# Side-chain replacements in an antibody Fv against a PapB/FocB regulator

The target is a PapB/FocB family fimbrial expression transcriptional regulator from Escherichia.

Target sequence: MSENHFEILLSLTPINSQKVRLALKNYFVDGCTRKKTCERNNVSQGYFSISMRKVMQTNRFVASIAEFYIPNRF

Starting Fv, with VH and VL each numbered sequentially: VH: QVQLVQSGAEVKKPGASVKVSCKAFGYTFTSYAMHWVRQAPGQGLEWVGWILTYSGETRYAQKFQGRVTMTRDTSISTAYMELSRLRSDDTAVYYCARIKRPFDDVKESWGQGTMVTVSS VL: DIQMTQSPSSVSASVGDRVTIACQASQYVLEDVNWYQQRPGKAPQLLIYAASRLQSGVPSRFSGSGSGTDFTLTINSLQPEDFATYYCQQLLNDPLTFGGGTKLEIK

Modelled complex:
């Protein structure tokens, strides 16, 4: 996921913890594994999984409504 | 149109080193990690490690620690894997890959493989 | 390290059969599992990502399921081109370990 895409998605979530936000960036943008990013940023895997699902749900929601904003193309 | 093109086959003697290259086409090289995976003849797939192409940060499987070095040159969109102190059980096809993870919005892509043969 | 135990190691089946391949992780890996098809002499090809998501261009007769530790690849109505070796891979943590493979042979 590009950094710009991730930052837009993250801005649509209620996630406020800076260590959780950095862990999510390490995973989605930098390509680190889930376990490694949790260890590096001192975030529990359980809480991180909840946060990841929120980002996923937000991305799916945005994708599902994109047809209302993107003009039809050939 | 994403393509990973690897360097050609190598024949090496035990104790030598090999450096395999992987040139990326059709995507922003620095936006995705590059993985290295090997497969000995008739055997399964074995993850060797990865490099974050933007930062150069690396992670290696424990069995390769101290023998493998992964690098990249961002100016030519090329990743490298060097394996030293070669043994006969290092004989394998070595692949580079852009591996798709949950939520990645890209197709996974693998290089064609580089056969490395270690023989006396 | 997270071990991926894949079963069976080989299976013989006929065109039109349904085949199920299992993969068990030694630890919870959530849904961070990929499935690959590999034909002799070729690089692996992604079939399924995130345990259950079909890669674009892969026939719908392939499906994946599971989360946590137990994962399944199912091939409905086998075709001649499906005779290959299949691998699971966990992506939760480095090293990104593969299963031992399942060779699918024509009966």
């Amino acid at each position: 996921m590009s950094e710009n895409h991730f930052e837009i998605l993250l801005s649509l979530t209620p996630i406020n913890s800076q260590k959780v936000r950095l862990a999510l960036k390490n995973y989605f943008v930098d390509g680190c594994t889930r376990k490694k990013t949790c260890e590096r940023n001192n975030v529990s895997q359980g809480y991180f999984s909840i946060s990841m699902r929120k980002v996923m749900q937000t991305n799916r929601f945005v994708a599902s409504i994109a047809e209302f904003y993107i003009p039809n193309r050939f | 149109q994403v393509q990973l093109v690897q360097s050609g086959a190598e024949v090496k003697k035990p104790g030598a080193s090999v450096k395999v290259s992987c040139k990326a086409f059709g995507y922003t090289f620095t936006s995705y990690a590059m993985h290295w995976v090997r497969q000995a003849p008739g055997q399964g797939l074995e993850w060797v490690g990865w490099i974050l192409t933007y930062s150069g940060e690396t992670r290696y499987a424990q069995k390769f620690q101290g023998r493998v070095t992964m690098t990249r040159d961002t100016s030519i969109s090329t990743a490298y894997m060097e394996l030293s102190r070669l043994r006969s059980d290092d004989t394998a096809v070595y692949y580079c890959a852009r591996i798709k993870r949950p939520f990645d919005d890209v197709k996974e892509s693998w290089g064609q493989g580089t056969m490395v043969t270690v023989s006396s | 390290d997270i071990q991926m135990t894949q079963s069976p190691s080989s299976v013989s089946a006929s065109v039109g059969d349904r085949v199920t391949i299992a993969c068990q992780a030694s630890q919870y890996v959530l849904e961070d599992v990929n499935w690959y098809q590999q034909r002799p002499g070729k690089a692996p090809q992604l079939l399924i990502y995130a345990a259950s998501r079909l890669q674009s261009g892969v026939p719908s007769r392939f499906s994946g399921s599971g989360s946590g530790t137990d994962f399944t690849l199912t091939i409905n109505s086998l075709q001649p081109e499906d005779f290959a070796t299949y691998y699971c891979q966990q992506l939760l943590n480095d090293p990104l370990t593969f299963g031992g493979g399942t060779k699918l042979e024509i009966k």

All structures and effects on binding here are computed, not measured, and may be mistaken.

## The VL loops at target T33, R34 and K35

The first mutant carries VL D32Y, in CDR-L1, and predicted affinity falls sharply. The aspartate forms a salt bridge with R34, on a target helix. Tyrosine removes that charge pairing and adds bulk, either of which could matter, but the mutant cannot be placed reliably enough to read its contacts.

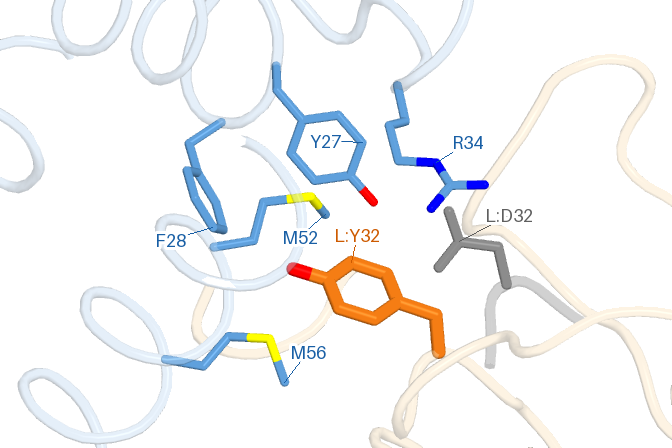
VL D32Y, with the old side chain gray, the new one orange, and target Y27, F28, R34, M52 and M56 blue. Here and below, any dashes link polar atoms that lie close in one sampled model; the description keeps to bonds found in a majority of the models.

VL D94T, in CDR-L3, is predicted to be severely damaging. The aspartate hydrogen-bonds to T33, in a target loop. Threonine, neutral and branched, may be a poor substitute for a carboxylate here, although its own contacts are uncertain because no dependable pose emerges. The starting design remains the parent sequence.

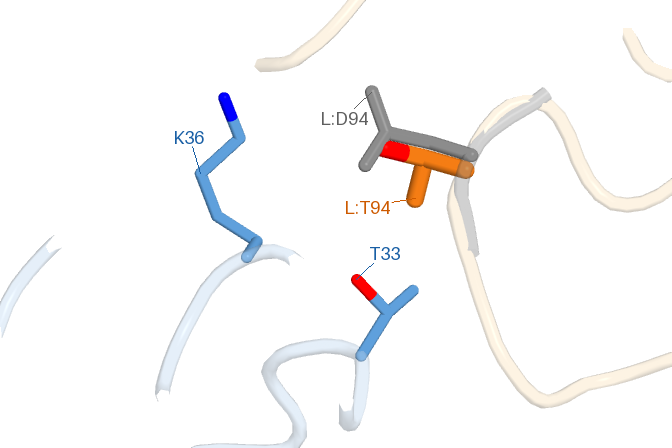
VL D94T beside target T33 and K36, with the mutant laid onto the earlier design's pose.

With VL L92Y, also in CDR-L3, predicted affinity rises substantially. The leucine rests against target R34, and its backbone hydrogen-bonds to the backbones of target R34 and K35. Tyrosine keeps the bond to K35, packs against target R34, K35 and Q45, and hydrogen-bonds to Q45. Elsewhere, VH P102 gains a backbone hydrogen bond to target Y27. A flat ring with a polar edge plausibly suits these long, polar-tipped side chains. This mutant becomes the parent sequence.

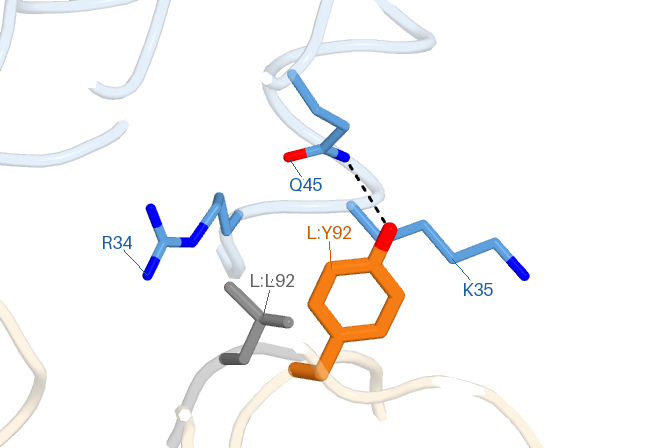
VL L92Y with target R34, K35 and Q45.

## CDR-H3 and VL along target residues 27 to 36

VH R101W, in CDR-H3, is inferior to the parent sequence by the score. In the starting complex, the arginine hydrogen-bonds to the backbone of target Y27, G31 and C32. Tryptophan lies against those residues and T33 without such bonds. VL D94 gains a hydrogen bond to target T33, but VH F103 loses contact with target F28. A large hydrophobic group may sit poorly against this polar backbone.

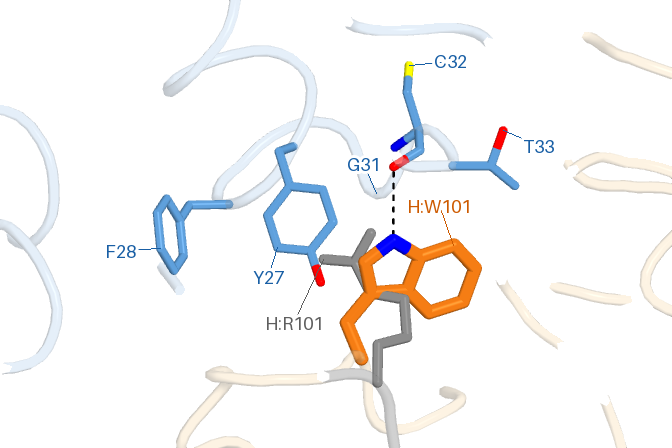
VH R101W with target Y27, F28, G31, C32 and T33.

The CDR-L3 replacement VL N93D is predicted to be advantageous, and it joins the parent sequence. Asparagine only packs against target K35. Aspartate does so too, adding salt bridges to target K35 and K36 and a hydrogen bond to target T33. An acid complements two lysines, but the benefit may lie in wider shifts: VH F103 gains contact with target Y27 and R34, while VH P102 loses its bond to Y27 and VL D94 its packing against K36.

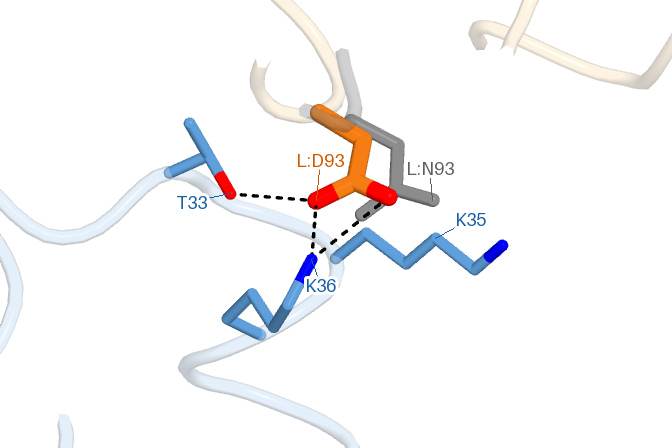
VL N93D with target T33, K35 and K36.

Predicted affinity falls with VH R101L. Leucine touches target Y27 and G31, but its side chain cannot make arginine's hydrogen bonds to the target backbone. VH P102 recovers its bond to target Y27, whereas VH F103 loses target Y27 and R34, and VL Q27 loses a hydrogen bond to target K35. As with tryptophan, hydrophobic bulk here seems to unsettle the neighbouring phenylalanine.

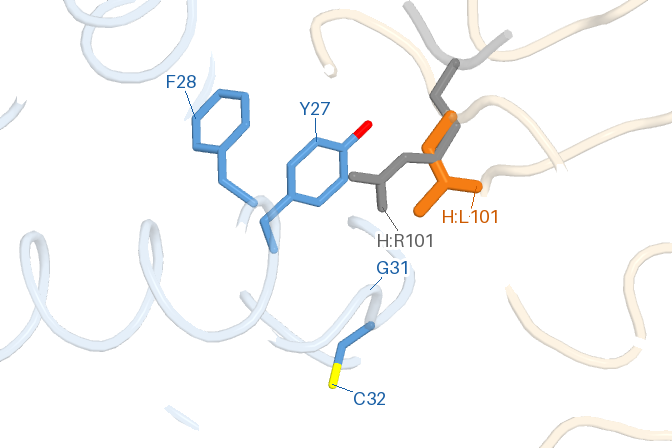
VH R101L with target Y27, F28, G31 and C32.

VL L30E, in CDR-L1, is predicted to be tolerated, with no real gain. Glutamate lies against target R34 and Q45 just as leucine does, and it forms no salt bridge. A nearby arginine therefore does not guarantee that an added acid pairs with it. The parent sequence keeps leucine.

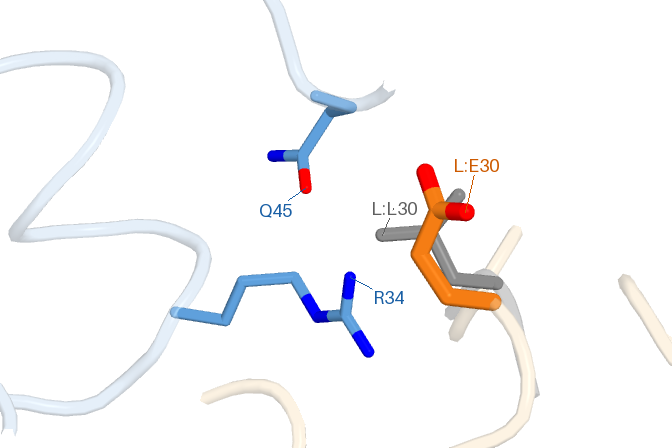
VL L30E with target R34 and Q45.

The VL D93A mutant is about level with the parent sequence by the score. Alanine still touches target K35 but gives up both salt bridges and the hydrogen bond to target T33. Those bonds are thus unlikely to be the whole reason aspartate outranks asparagine, and the contacts leave that difference unexplained. Aspartate is retained.

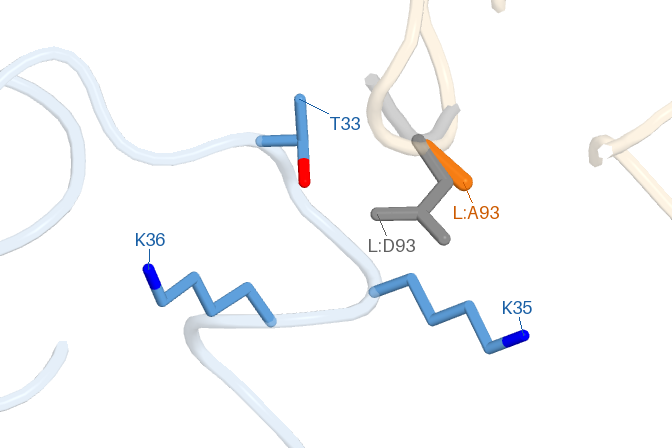
VL D93A with target T33, K35 and K36.

In CDR-H3, VH P102E is predicted to be damaging. Proline only grazes target Y27 and R34, while glutamate meets target M1 instead. VH F103 loses its packing against target Y27 and R34, and VL Q27 its bond to target K35. Since proline restricts the backbone, its value may lie in shaping the loop for its neighbours.

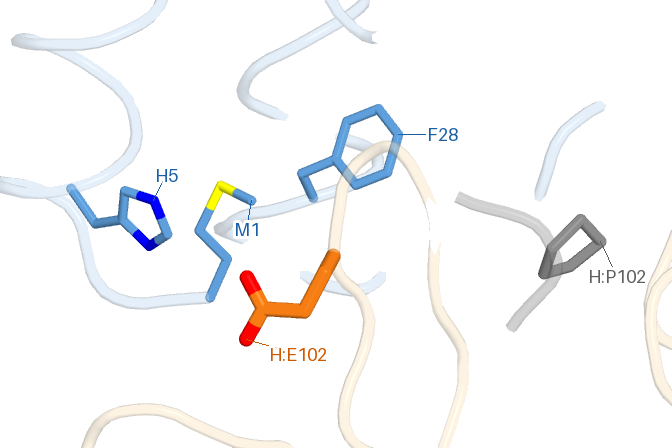
VH P102E near target M1, H5 and F28, with the old binder laid onto the new pose.

## CDR-H2 and CDR-H1 at target D30, R40 and the N-terminus

VH L52S, in CDR-H2, is superior by the score and is carried into the parent sequence. Leucine presents only hydrocarbon to target D30, whereas serine stays in contact and hydrogen-bonds to both its side chain and its backbone. VH W50 now reaches D30 as well, and VH S31 engages target S2, although VL D93 loses its bond to target T33 and VL D94 a salt bridge to target K36. A small hydroxyl group is probably a better partner for the carboxylate.

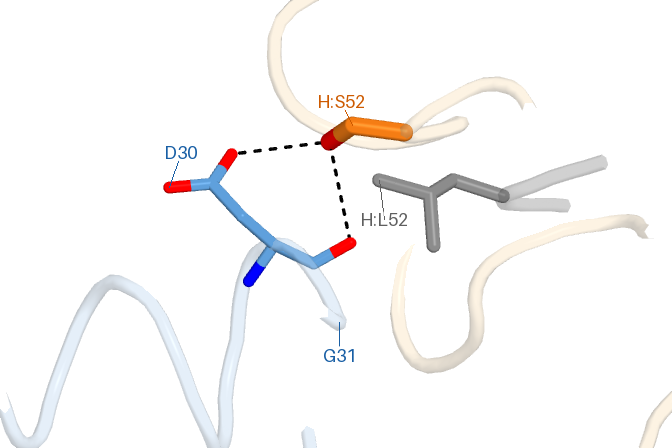
VH L52S with target D30 and G31.

Predicted affinity hardly moves with VH E57S, in the same loop. Glutamate forms a salt bridge with target R40 but also sits near the negative charge of target D30. Serine makes no lasting contact. Removing an attraction and a repulsion together may roughly cancel out, and glutamate stays.

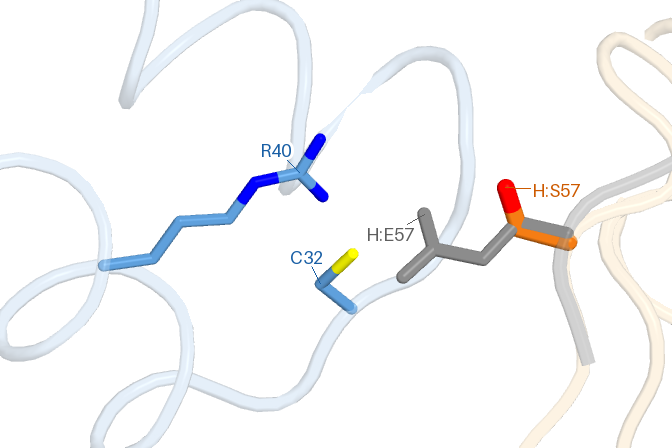
VH E57S with target C32 and R40.

The CDR-H1 replacement VH S31P is predicted to be tolerated, though it is not adopted. Serine packs against target M1 and S2 and hydrogen-bonds to their backbones. Proline merely brushes target M1 and V29, while VH D105 picks up contact with M1. Chain ends are often mobile, which may make bonds to them worth little.

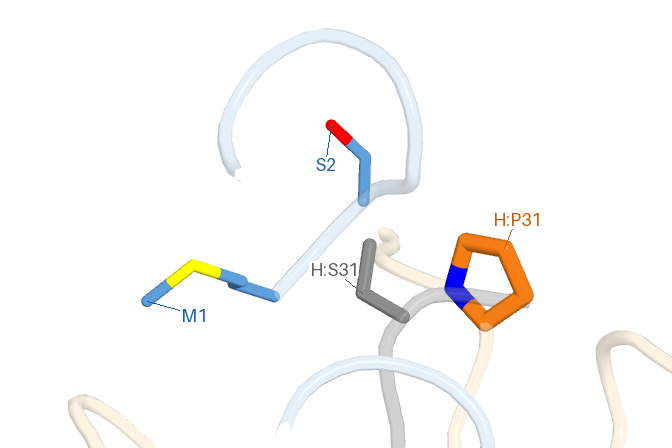
VH S31P with target M1 and S2.

## The CDR3 loops and CDR-H1

VH R101Q leaves predicted affinity essentially unchanged, so arginine remains. Glutamine keeps the packing against target Y27 but none of the bonds to the backbone of target Y27, G31 and C32. Elsewhere, VL E31 gains a salt bridge to target R53. Arginine's bonds appear dispensable, which points to hydrophobic bulk as the trouble with tryptophan and leucine, though those mutants come from earlier parent sequences.

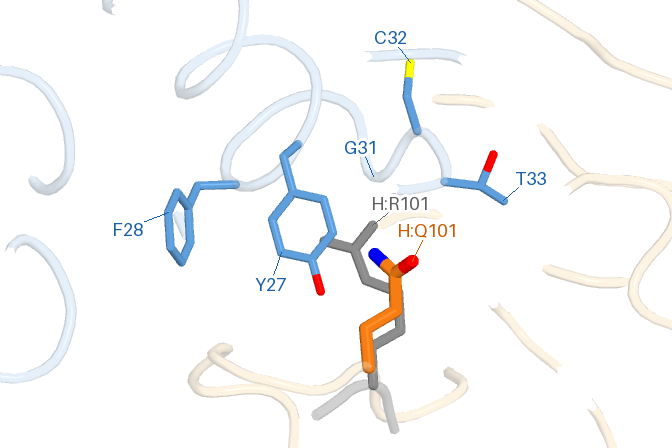
VH R101Q with target Y27, F28, G31, C32 and T33.

By the score, VL Y92H is neither superior nor inferior. Like tyrosine, histidine packs against target R34 and K35. It keeps the backbone bond to K35, lacks the one that tyrosine now makes to R34, and adds a hydrogen bond to target Q45. Either polar aromatic ring seems to serve, and the parent sequence keeps tyrosine.

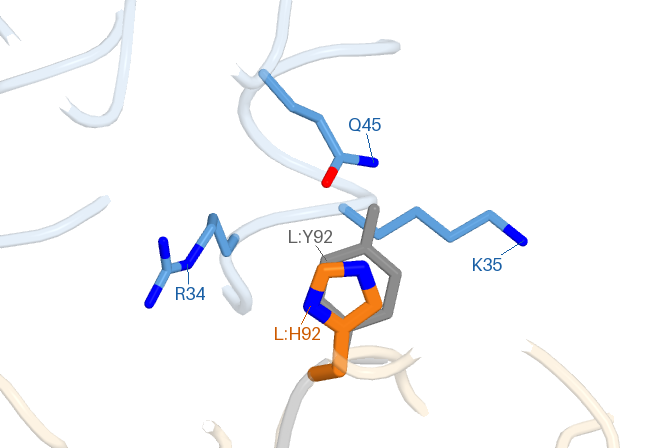
VL Y92H with target R34, K35 and Q45.

With VL D94K, predicted affinity falls steeply. Aspartate hydrogen-bonds to target T33 and rests against target K36, while lysine only touches T33. The disturbance reaches CDR-H2, where VH W50 loses target D30 and C32, and VH S52 loses a hydrogen bond to D30. Repulsion from K36 may contribute, but neutral threonine also fares badly, so the missing carboxylate is the likelier common cause.

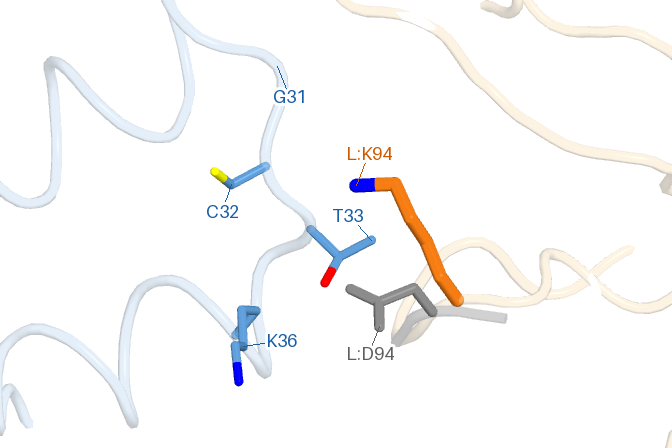
VL D94K with target G31, C32, T33 and K36.

VH F103Y, in CDR-H3, is predicted to be tolerated, without an advantage that would carry it forward. Phenylalanine lies against target Y27, F28, M52, R53 and M56. Tyrosine holds the last three and trades the first two for target R34. Both rings cover the methionines, which may be why the hydroxyl makes so little difference.

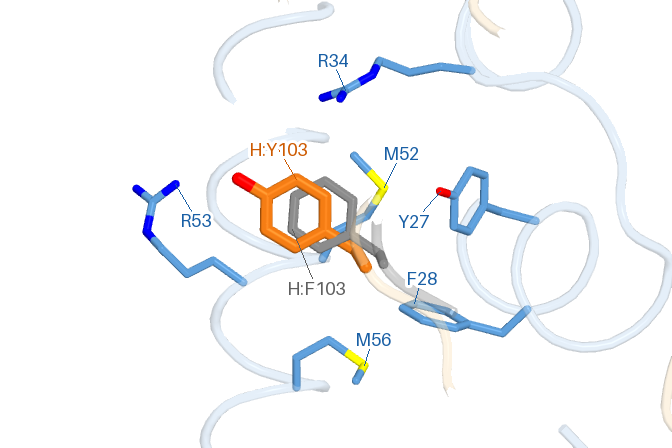
VH F103Y with target Y27, F28, R34, M52, R53 and M56.

The VH R101P mutant roughly ties with the parent sequence by the score and is set aside. Proline loses all of arginine's hydrogen bonds and only skims target Y27, while contact with target F28 passes from VH F103 to VH D104. As with glutamine, a well-connected side chain is replaced at little predicted cost.

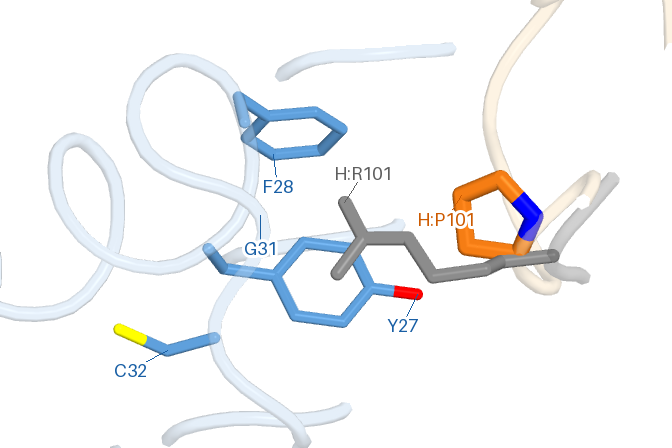
VH R101P with target Y27, F28, G31 and C32.

Predicted affinity holds steady with VH S31K, in CDR-H1. Lysine preserves the backbone bond to target M1 and the packing against M1 and S2, losing only serine's bond to the S2 backbone. Together with proline, it suggests that this position asks little of its side chain. Serine stays.

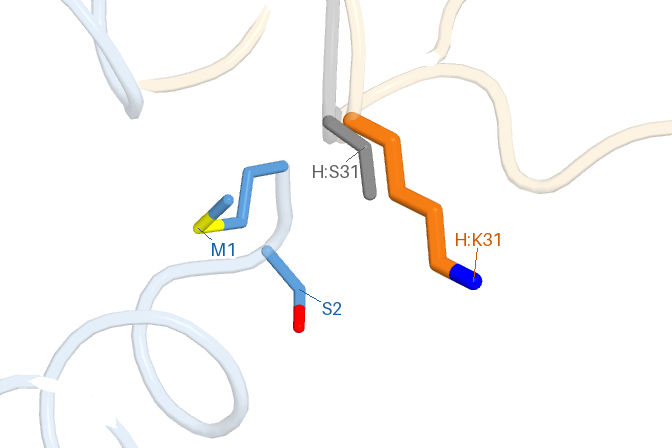
VH S31K with target M1 and S2.

## The interface as a whole

The best design combines VL L92Y, VL N93D and VH L52S. Its predicted affinity is far above that of the start, and its interface is modelled with confidence.

Final sequence: VH: QVQLVQSGAEVKKPGASVKVSCKAFGYTFTSYAMHWVRQAPGQGLEWVGWISTYSGETRYAQKFQGRVTMTRDTSISTAYMELSRLRSDDTAVYYCARIKRPFDDVKESWGQGTMVTVSS VL: DIQMTQSPSSVSASVGDRVTIACQASQYVLEDVNWYQQRPGKAPQLLIYAASRLQSGVPSRFSGSGSGTDFTLTINSLQPEDFATYYCQQLYDDPLTFGGGTKLEIK

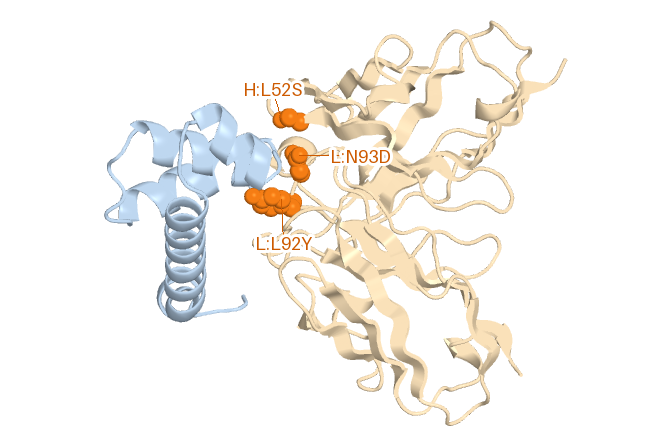
The final complex, with the target pale blue, the binder pale orange and the side chains that differ from the start as orange spheres.

The predictions favor a binder that meets the target's T33 to K36 stretch with acids and a polar aromatic ring. Aspartates at VL 32 and VL 94, facing target R34 and T33, appear to carry the interface, since every replacement tried at either is predicted to be severely damaging. At VL 92, tyrosine is strongly favored over leucine, and histidine does about as well. VL 93 prefers aspartate to asparagine, although alanine's similar showing suggests that the charge is optional.

On VH, the predictions favor a small hydrogen-bonding side chain at position 52, opposite target D30, and proline over glutamate at 102. Either phenylalanine or tyrosine serves at 103, against target M52, R53 and M56. VH 31, VH 57 and VL 30 accept the replacements tried, and VH 101 accepts arginine, glutamine or proline. The modelled results argue against large hydrophobic side chains at VH 101, against leucine facing target D30 and, above all, against giving up the aspartate at VL 32 or VL 94.